Changing the interface of a minibinder for a Bradyrhizobium integrase

The target is a site-specific integrase from Bradyrhizobium, possibly a single domain of it, and the binder is an 81-residue miniprotein. All structures and outcomes described here are computed predictions, and none is an experimental measurement.

Target sequence: MRSQRPNELGKGIERFFREYLPTLRGTRRHTIRNYRDAIVLFLRFTSSQAAKAIEDLDLVDFTAKQVQDFLAFLEAERHNGVATRNARLAALHTFAPFLATEQPANLAELQRVLGVPFKRGARNKPIEYLEPREVEALLHAAGQA

Starting binder sequence: MKKNFDVDISDFGFSPEFEKEFKKLYLKFKKSDNGPSFVLAFYVRYDDLSEEEKDNVYEFFKLVLDDEYLEFFEILRFLEE

Predicted complex (target, then binder):
């Protein structure tokens, strides 16, 4: 039996884009577009993997495991590079803390989502996609050249 | 108030396959207070529609969605610009 109660994941996404990003974060339009694309891809992937309709996905489906599987899918099946993979993860890392403030009962799992690490950049992208140690390594390597 | 359940979805020029799926999703929406998730379900299928069909989905939503859900769809639809 499907529940007829409001879906907290869908509501969370709606409030994230309609209320949170425009007013509290001051986020630029291209960043908001990138977050939309990441979340849409995550919903499509999760719907397919879980054999659930998009409208039936809920907070139970937004887990660290599901995020890790999504990132693996992006690299293996969509052939995303590390920078794009990390941009997709950054969107989910921005969304998860927002959800945690509205859904404190799910805090433990949302914190686990924040624990999913960015990958080291290989050779392509702005510093925002690299960890501090990777930045130092790149600068050291460039000095040797 | 924009929640108009008398709108006949067959007036909006969808393919038979999309119309069938759209009617199923719309009936689920009418039975539940789950507007954001139904907007997402339609939007996720957005790239599969012709430009005319995309415009027709938007026209349909203007007649049947509460303002907050329509605003959400507008944000998703028009961020590309």
């Amino acid at each position: 039996m499907r529940s007829q109660r409001p879906n907290e994941l869908g509501k969370g996404i709606e409030r994230f884009f309609r209320e949170y990003l425009p007013t509290l974060r001051g986020t630029r339009r291209h960043t908001i577009r990138n977050y939309r694309d990441a979340i849409v891809l995550f919903l499509r992937f999760t719907s397919s993997q879980a054999a659930k309709a998009i409208e039936d996905l809920d907070l139970v489906d937004f887990t660290a495991k599901q995020v890790q599987d999504f990132l693996a899918f992006l690299e293996a099946e969509r052939h995303n590079g590390v920078a794009t993979r990390n941009a997709r993860l950054a969107a989910l890392h921005t969304f998860a803390p927002f959800l945690a403030t509205e859904q404190p009962a799910n805090l433990a799992e949302l914190q686990r989502v924040l624990g999913v690490p960015f990958k080291r950049g290989a050779r392509n992208k702005p510093i925002e996609y690299l960890e501090p140690r990777e930045v130092e390594a790149l600068l050291h390597a460039a000095g040797q050249a | 108030m924009k929640k108009n359940f008398d709108v006949d979805i067959s007036d909006f020029g969808f393919s038979p396959e999309f119309e069938k799926e759209f009617k199923k999703l719309y009936l689920k929406f009418k039975k539940s207070d789950n507007g954001p998730s139904f907007v997402l379900a339609f939007y996720v299928r957005y790239d599969d529609l012709s430009e005319e069909e995309k415009d027709n989905v938007y026209e349909f939503f203007k007649l049947v969605l509460d303002d907050e859900y329509l605003e959400f769809f507008e944000i998703l639809r028009f961020l590309e610009e």

The starting design sits on a largely helical surface of the target. From the binder's second helix, Pro36 lies against target Gly10, Lys11 and Glu14, Leu40 meets Ile13 and Leu43, Ala41 and Val44 touch Ile54, and Tyr43 hydrogen-bonds to Arg36. From its fourth helix, Phe72 covers target Ile13 and Glu14, Ile75 meets Phe17 and Arg18, and Leu79 rests against Ile32, Arg33 and Arg36. Salt bridges join binder Lys28 to target Glu55 and Asp56, and binder Glu71 to target Arg18.

Each variant is built on, and compared with, the best design so far, called the reference. At first this is the starting design.

Variant 1. In terms of predicted binding, changing Phe78 to Lys is neither a gain nor a loss. This position in the binder's fourth helix hydrogen-bonds to target Arg29 through the backbone, both before and after the change. A main-chain bond needs no particular side chain, which probably explains why a charged chain can replace an aromatic ring. The reference stays as it is.

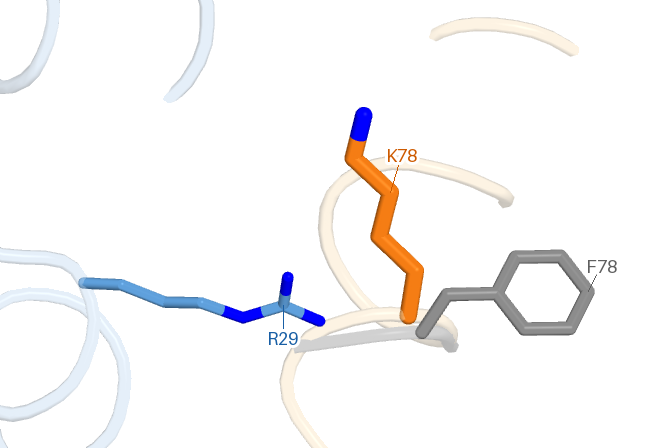
Phe78 to Lys beside target Arg29, with the old side chain in gray, the new one in orange and the target in blue. Throughout, dashed lines are the polar contacts of just the one model drawn; the text counts only contacts that most of the models share.

Variant 2. Once Phe72 is changed to Leu, the design becomes a weaker binder in the model. The ring in the fourth helix reaches target Ile13 and Glu14, whereas leucine keeps only Glu14. Binder Leu40 also loses target Leu43, and binder Asn34 loses its hydrogen bond to the Glu55 backbone. Leucine is hydrophobic too, but seems too small to cover this patch. Phe72 is retained.

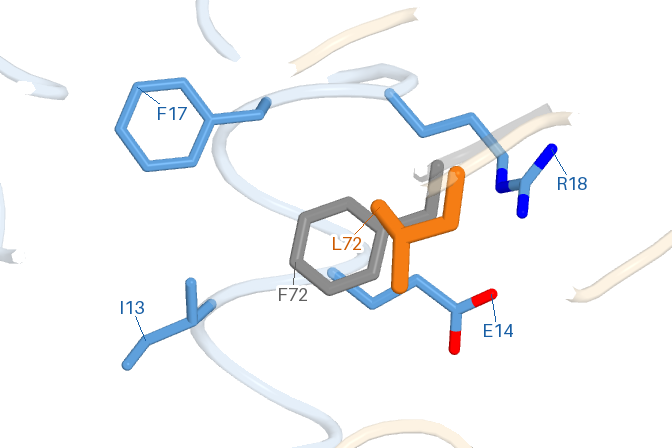
Phe72 to Leu, with target Ile13, Glu14, Phe17 and Arg18.

Variant 3. The variant combining Asn34 to Asp with Phe78 to Lys is predicted to gain affinity for the target. Asn34, in the loop before the second helix, touches target Asn7 and hydrogen-bonds to the backbones of Asn7 and Glu55, while aspartate only grazes Asn7. Lys78 keeps the backbone bond to Arg29. Elsewhere, binder Tyr69 gains target Glu14, but binder Phe38 and Leu76 lose Glu55 and Arg36, respectively. Since Lys78 alone is neutral, Asp34 is the likelier source of the gain, though the contacts do not explain it. Both changes enter the reference.

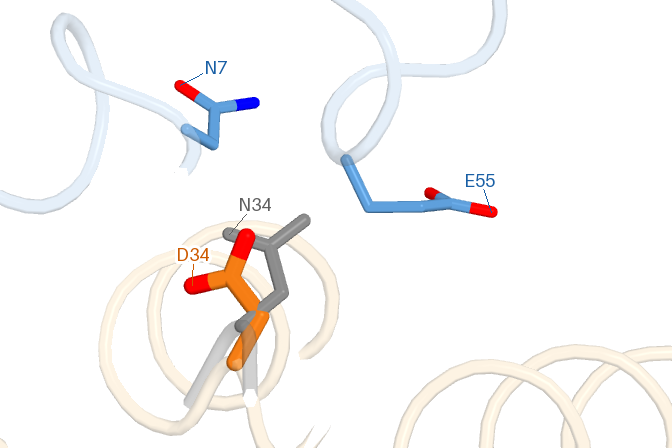
Asn34 to Asp, with target Asn7 and Glu55.

Variant 4. With Pro36 to Phe and Tyr43 to Phe, the modelled interaction loses a great deal of strength against the reference. Both positions are in the second helix. Phe36 keeps target Lys11 and Glu14 but loses Gly10. Phe43 still lies against target Arg36 and Val40, but lacks the hydroxyl that lets tyrosine hydrogen-bond to Arg36. Crowding at position 36, the missing bond, or both could be responsible. Neither change is kept.

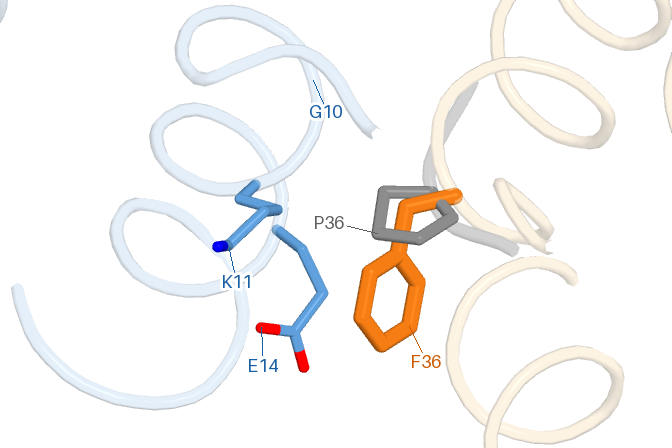
Pro36 to Phe, with target Gly10, Lys11 and Glu14.

Variant 5. For predicted binding, Phe72 to Trp together with Leu79 to Asp is a large step backward. Tryptophan keeps target Ile13 and Glu14 and adds Phe17. Aspartate forms a salt bridge with target Arg29, but gives up leucine's contacts with Ile32, Arg33 and Arg36 and its backbone bond to Arg33. Binder Tyr43 also loses its hydrogen bond to Arg36. An exposed ion pair may be poor payment for lost nonpolar contact, although the bulkier ring could share the blame. The reference is unchanged.

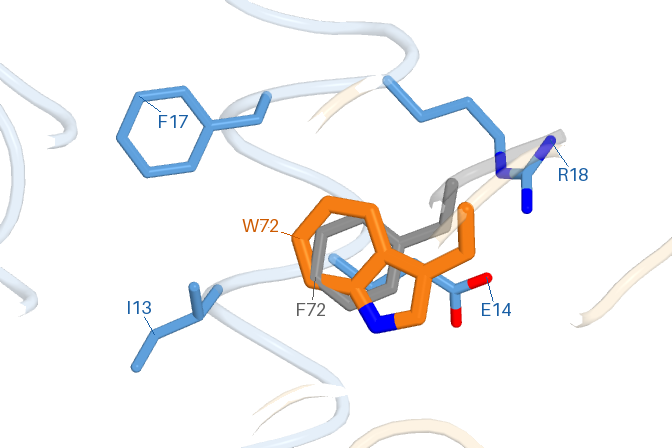
Phe72 to Trp, with target Ile13, Glu14, Phe17 and Arg18.

Variant 6. Once Leu40 to His and Phe72 to Gly are introduced, the design is expected to bind far more weakly. In the reference, Leu40 touches target Gly10 and Ile13, and Phe72 touches Ile13 and Glu14. The variant cannot be placed reliably on the target, so no new contacts can be described. Making one side chain polar and deleting the other plausibly strips the hydrophobic cover from Ile13, and glycine may also loosen the helix. Both changes are discarded.

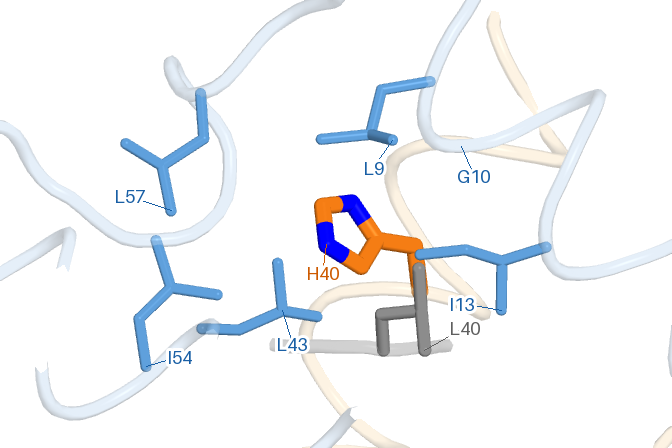
Leu40 to His, with target Leu9, Gly10, Ile13, Leu43, Ile54 and Leu57.

Variant 7. The variant with Lys30 to Arg and Leu40 to Lys is predicted to lose much of its affinity. Position 30, in the first helix, makes no lasting target contact as either residue. Lys40 keeps target Gly10 and Ile13, adds Leu9 and Leu43, and hydrogen-bonds to the backbones of Ile54, Glu55 and Leu57. Meanwhile binder Pro36 loses target Glu14. Burying a charge among nonpolar residues probably costs more than the new bonds return, though Lys40 is not tested alone. Neither change is carried forward.

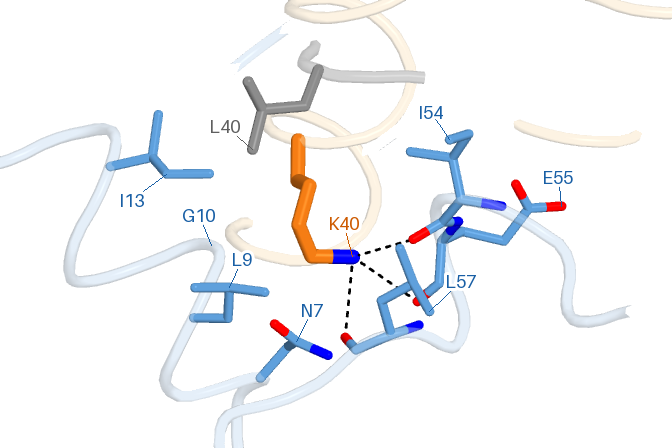
Leu40 to Lys, with target Asn7, Leu9, Gly10, Ile13, Ile54, Glu55 and Leu57.

Variant 8. The interaction made by the Pro36 to Tyr variant is computed to be far weaker than that of the reference. Tyrosine touches the same target residues as proline: Gly10, Lys11 and Glu14. Further off, some contacts form, while binder Tyr69 loses target Glu14 and binder Glu71 no longer lies against Arg18. Glycine lets a partner approach a helix closely, so compact, rigid proline may fit where a large ring shifts the binder. This would also be consistent with variant 4. Pro36 stays.

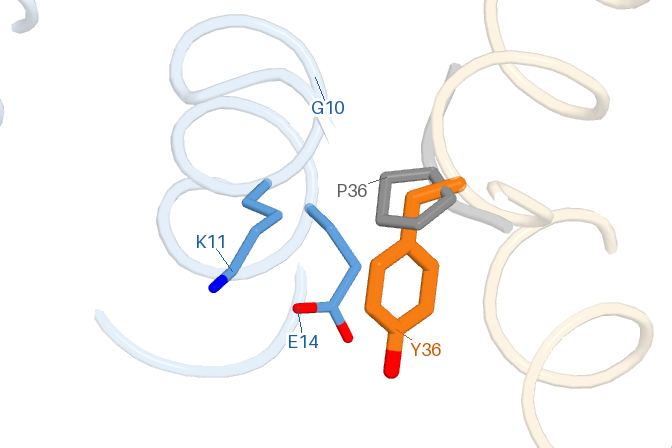
Pro36 to Tyr, with target Gly10, Lys11 and Glu14.

Variant 9. In terms of predicted binding, Ile75 to Asp is a step backward. Isoleucine in the fourth helix lies against target Arg18, and aspartate forms a salt bridge with it instead. Binder Phe72 and Leu76 gain contacts, while Glu71 stops resting against Arg18. Arginine has a hydrocarbon stem as well as a charged tip, and this position appears better suited to covering the stem. The change is not kept.

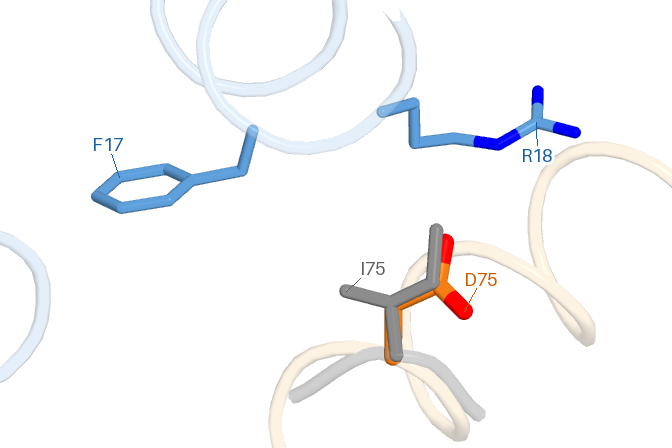
Ile75 to Asp, with target Phe17 and Arg18.

Variant 10. Once Pro36 to Asp and Ile75 to Leu are introduced, the design becomes a weaker binder by prediction. Asp36 touches target Asn7 and Lys11, giving up Gly10 and Glu14, and Leu75 meets Phe17 in place of Arg18. Binder Leu40 moves from target Ile13 toward Leu9, Ile54 and Leu57, and binder Ala41 loses Ile54. The second helix seems to settle differently, perhaps because target Glu14 repels the aspartate, but the two changes cannot be separated. The reference stands.

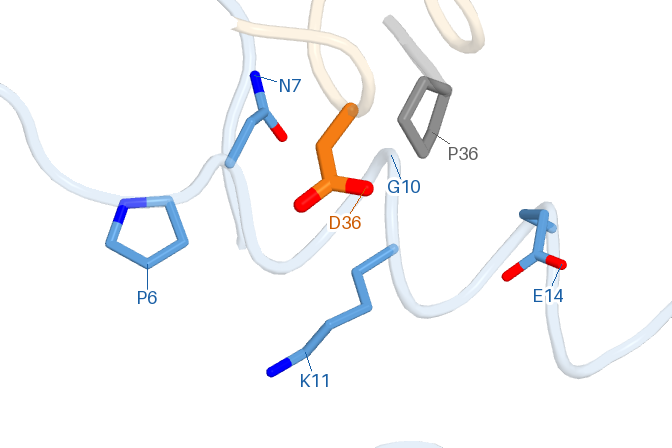
Pro36 to Asp, with target Pro6, Asn7, Gly10, Lys11 and Glu14.

Variant 11. The variant with Glu71 to Trp and Leu79 to Glu is expected to lose affinity sharply. In the reference, Glu71 forms a salt bridge with target Arg18, and Leu79 lies against Ile32, Arg33 and Arg36. The model finds no dependable bound arrangement for the variant. Removing an ion pair and a hydrophobic anchor from the same helix may be too much. As in variant 5, an acid at position 79 accompanies a large predicted loss, but again in company with another change. Both are dropped.

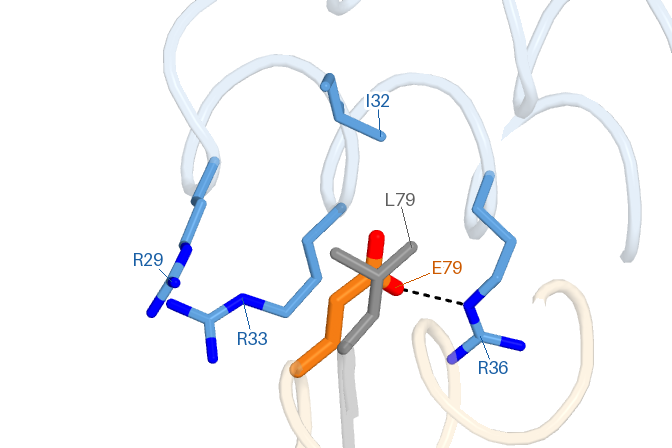
Leu79 to Glu, with target Arg29, Ile32, Arg33 and Arg36.

Variant 12. With Ala41 to Leu, the predicted interaction loses much of its strength. Alanine in the second helix touches target Ile54 and Glu55. Leucine keeps only Ile54, and binder Ser37 loses its hydrogen bond to target Asn7. There is probably room for little more than a methyl group here, so added bulk may push the helix away. Ala41 is retained.

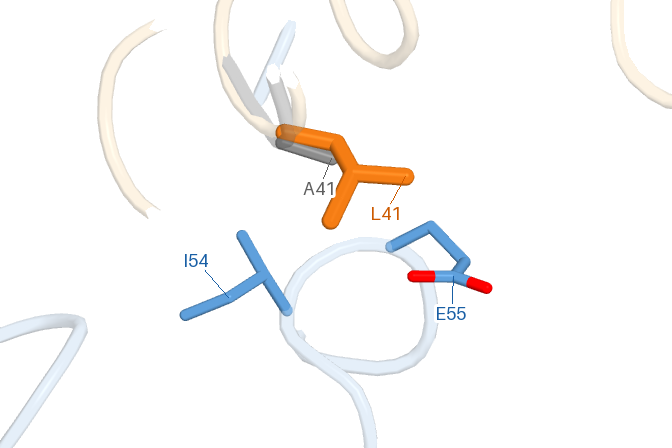
Ala41 to Leu, with target Ile54 and Glu55.

Variant 13. As far as modelled binding goes, Ser32 to Gly is a step backward. Serine in the first helix only brushes target Gln4, and glycine makes no consistent contact. So faint a contact hardly explains the result, and extra backbone flexibility may matter more. Ser32 stays.

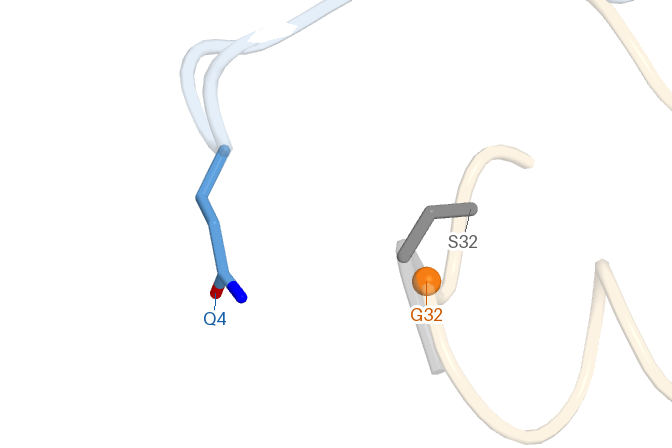
Ser32 to Gly, with target Gln4.

Variant 14. Once Asp33 is changed to Gly, the design is predicted to bind neither more tightly nor more weakly. This loop residue loses a fleeting contact with target Gln4, and binder Val44 gains target Leu43. The side chain seems to contribute little, and a loop generally accepts glycine more readily than a helix does. The change is not adopted.

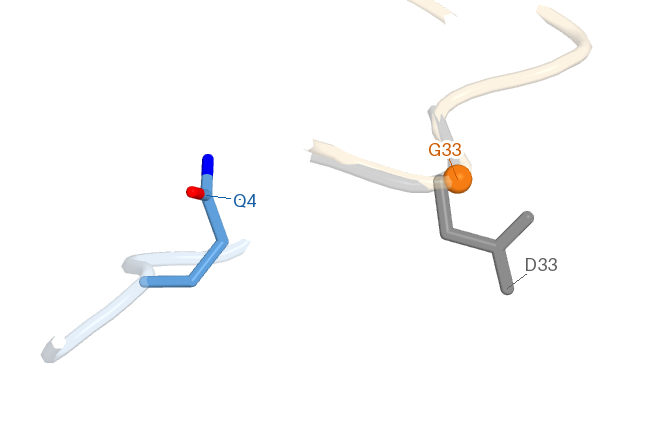
Asp33 to Gly, with target Gln4.

Variant 15. The Asp47 to Pro variant is predicted to gain affinity for the target. Aspartate, in the loop after the second helix, makes no persistent target contact, and proline only just reaches target Arg44. That contact is too faint to be a convincing explanation. Proline restricts the backbone and may steady the loop in a shape that suits the complex. This variant becomes the reference.

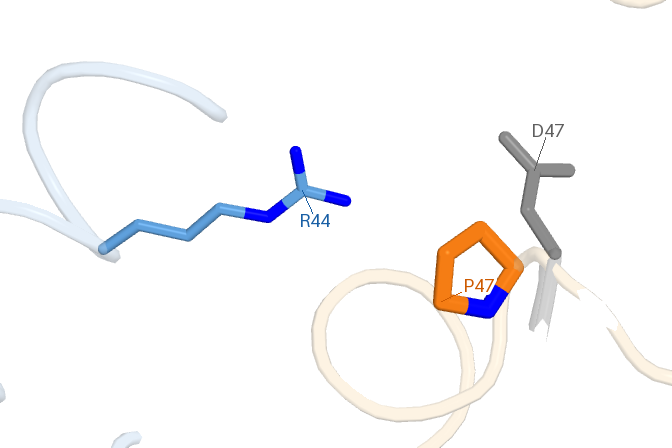
Asp47 to Pro, with target Arg44.

Variant 16. With Asp33 to Gly and Pro36 to Tyr, the computed interaction loses strength against the new reference. Position 33 has no regular target contact before or after, and Tyr36 keeps target Gly10, Lys11 and Glu14. Binder Ile75 gains target Phe17, but Tyr69 loses Glu14, and Glu68 and Glu71 no longer rest against Arg18. On the previous reference, Gly33 alone is neutral and Tyr36 alone is very unfavorable, so tyrosine is the probable cause. Neither change is kept.

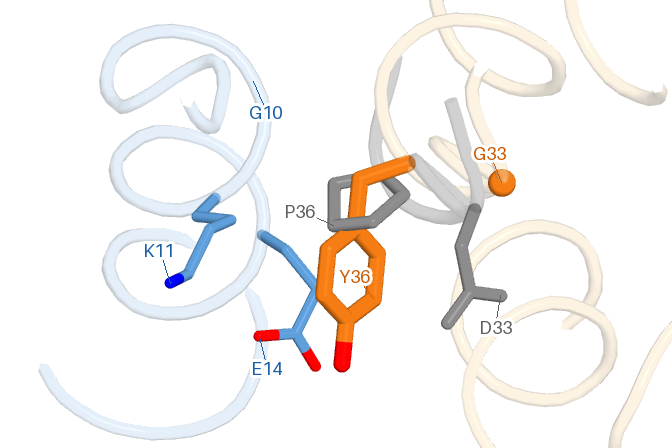
Pro36 to Tyr with Asp33 to Gly, shown with target Gly10, Lys11 and Glu14.

The best design overall is variant 15, which carries Asn34 to Asp, Asp47 to Pro and Phe78 to Lys. It is predicted to bind far better than the starting design, and its interface is modelled with confidence.

Final binder sequence: MKKNFDVDISDFGFSPEFEKEFKKLYLKFKKSDDGPSFVLAFYVRYPDLSEEEKDNVYEFFKLVLDDEYLEFFEILRKLEE

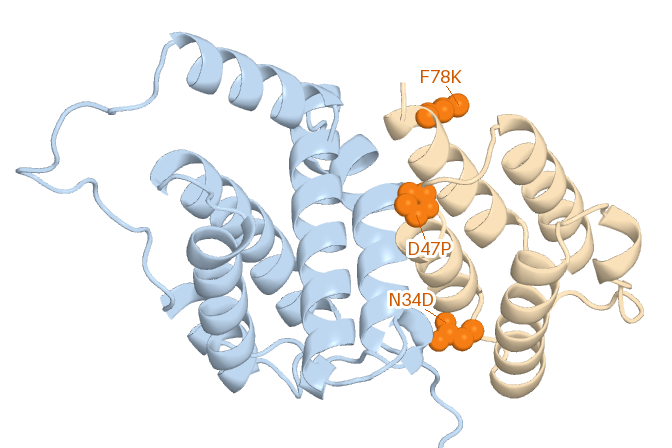
The whole final complex, with the target in pale blue, the binder in pale orange and the side chains that differ from the start as orange spheres.

For this target, the predictions favor a closely fitted, mostly nonpolar contact carried by the binder's second and fourth helices. They favor compact Pro36 against target Gly10, small Ala41 against Ile54 and Glu55, aromatic Phe72 over Ile13, Glu14 and Phe17, and nonpolar Ile75 along Arg18. Leu40 against target Ile13 and Leu43, Leu79 against Ile32, Arg33 and Arg36, and the Tyr43 hydrogen bond to Arg36 also look worth keeping, although that evidence comes from paired changes. Around this core, the final model pairs binder Lys28 and Arg45 with target Glu55, and binder Glu71, Glu80 and Glu81 with target Arg18, Arg36 and Arg29, respectively.

The predictions argue against bulk at binder positions 36 and 41, a smaller side chain at 72, glycine at 32, and trading nonpolar contact for charge at 75 and probably at 40 and 79, even when new polar bonds appear. Positions 33 and 78 tolerate the changes tried. The predicted gains come with Asp34 and Pro47, in the loops flanking the second helix, while the core side chains stay as they are.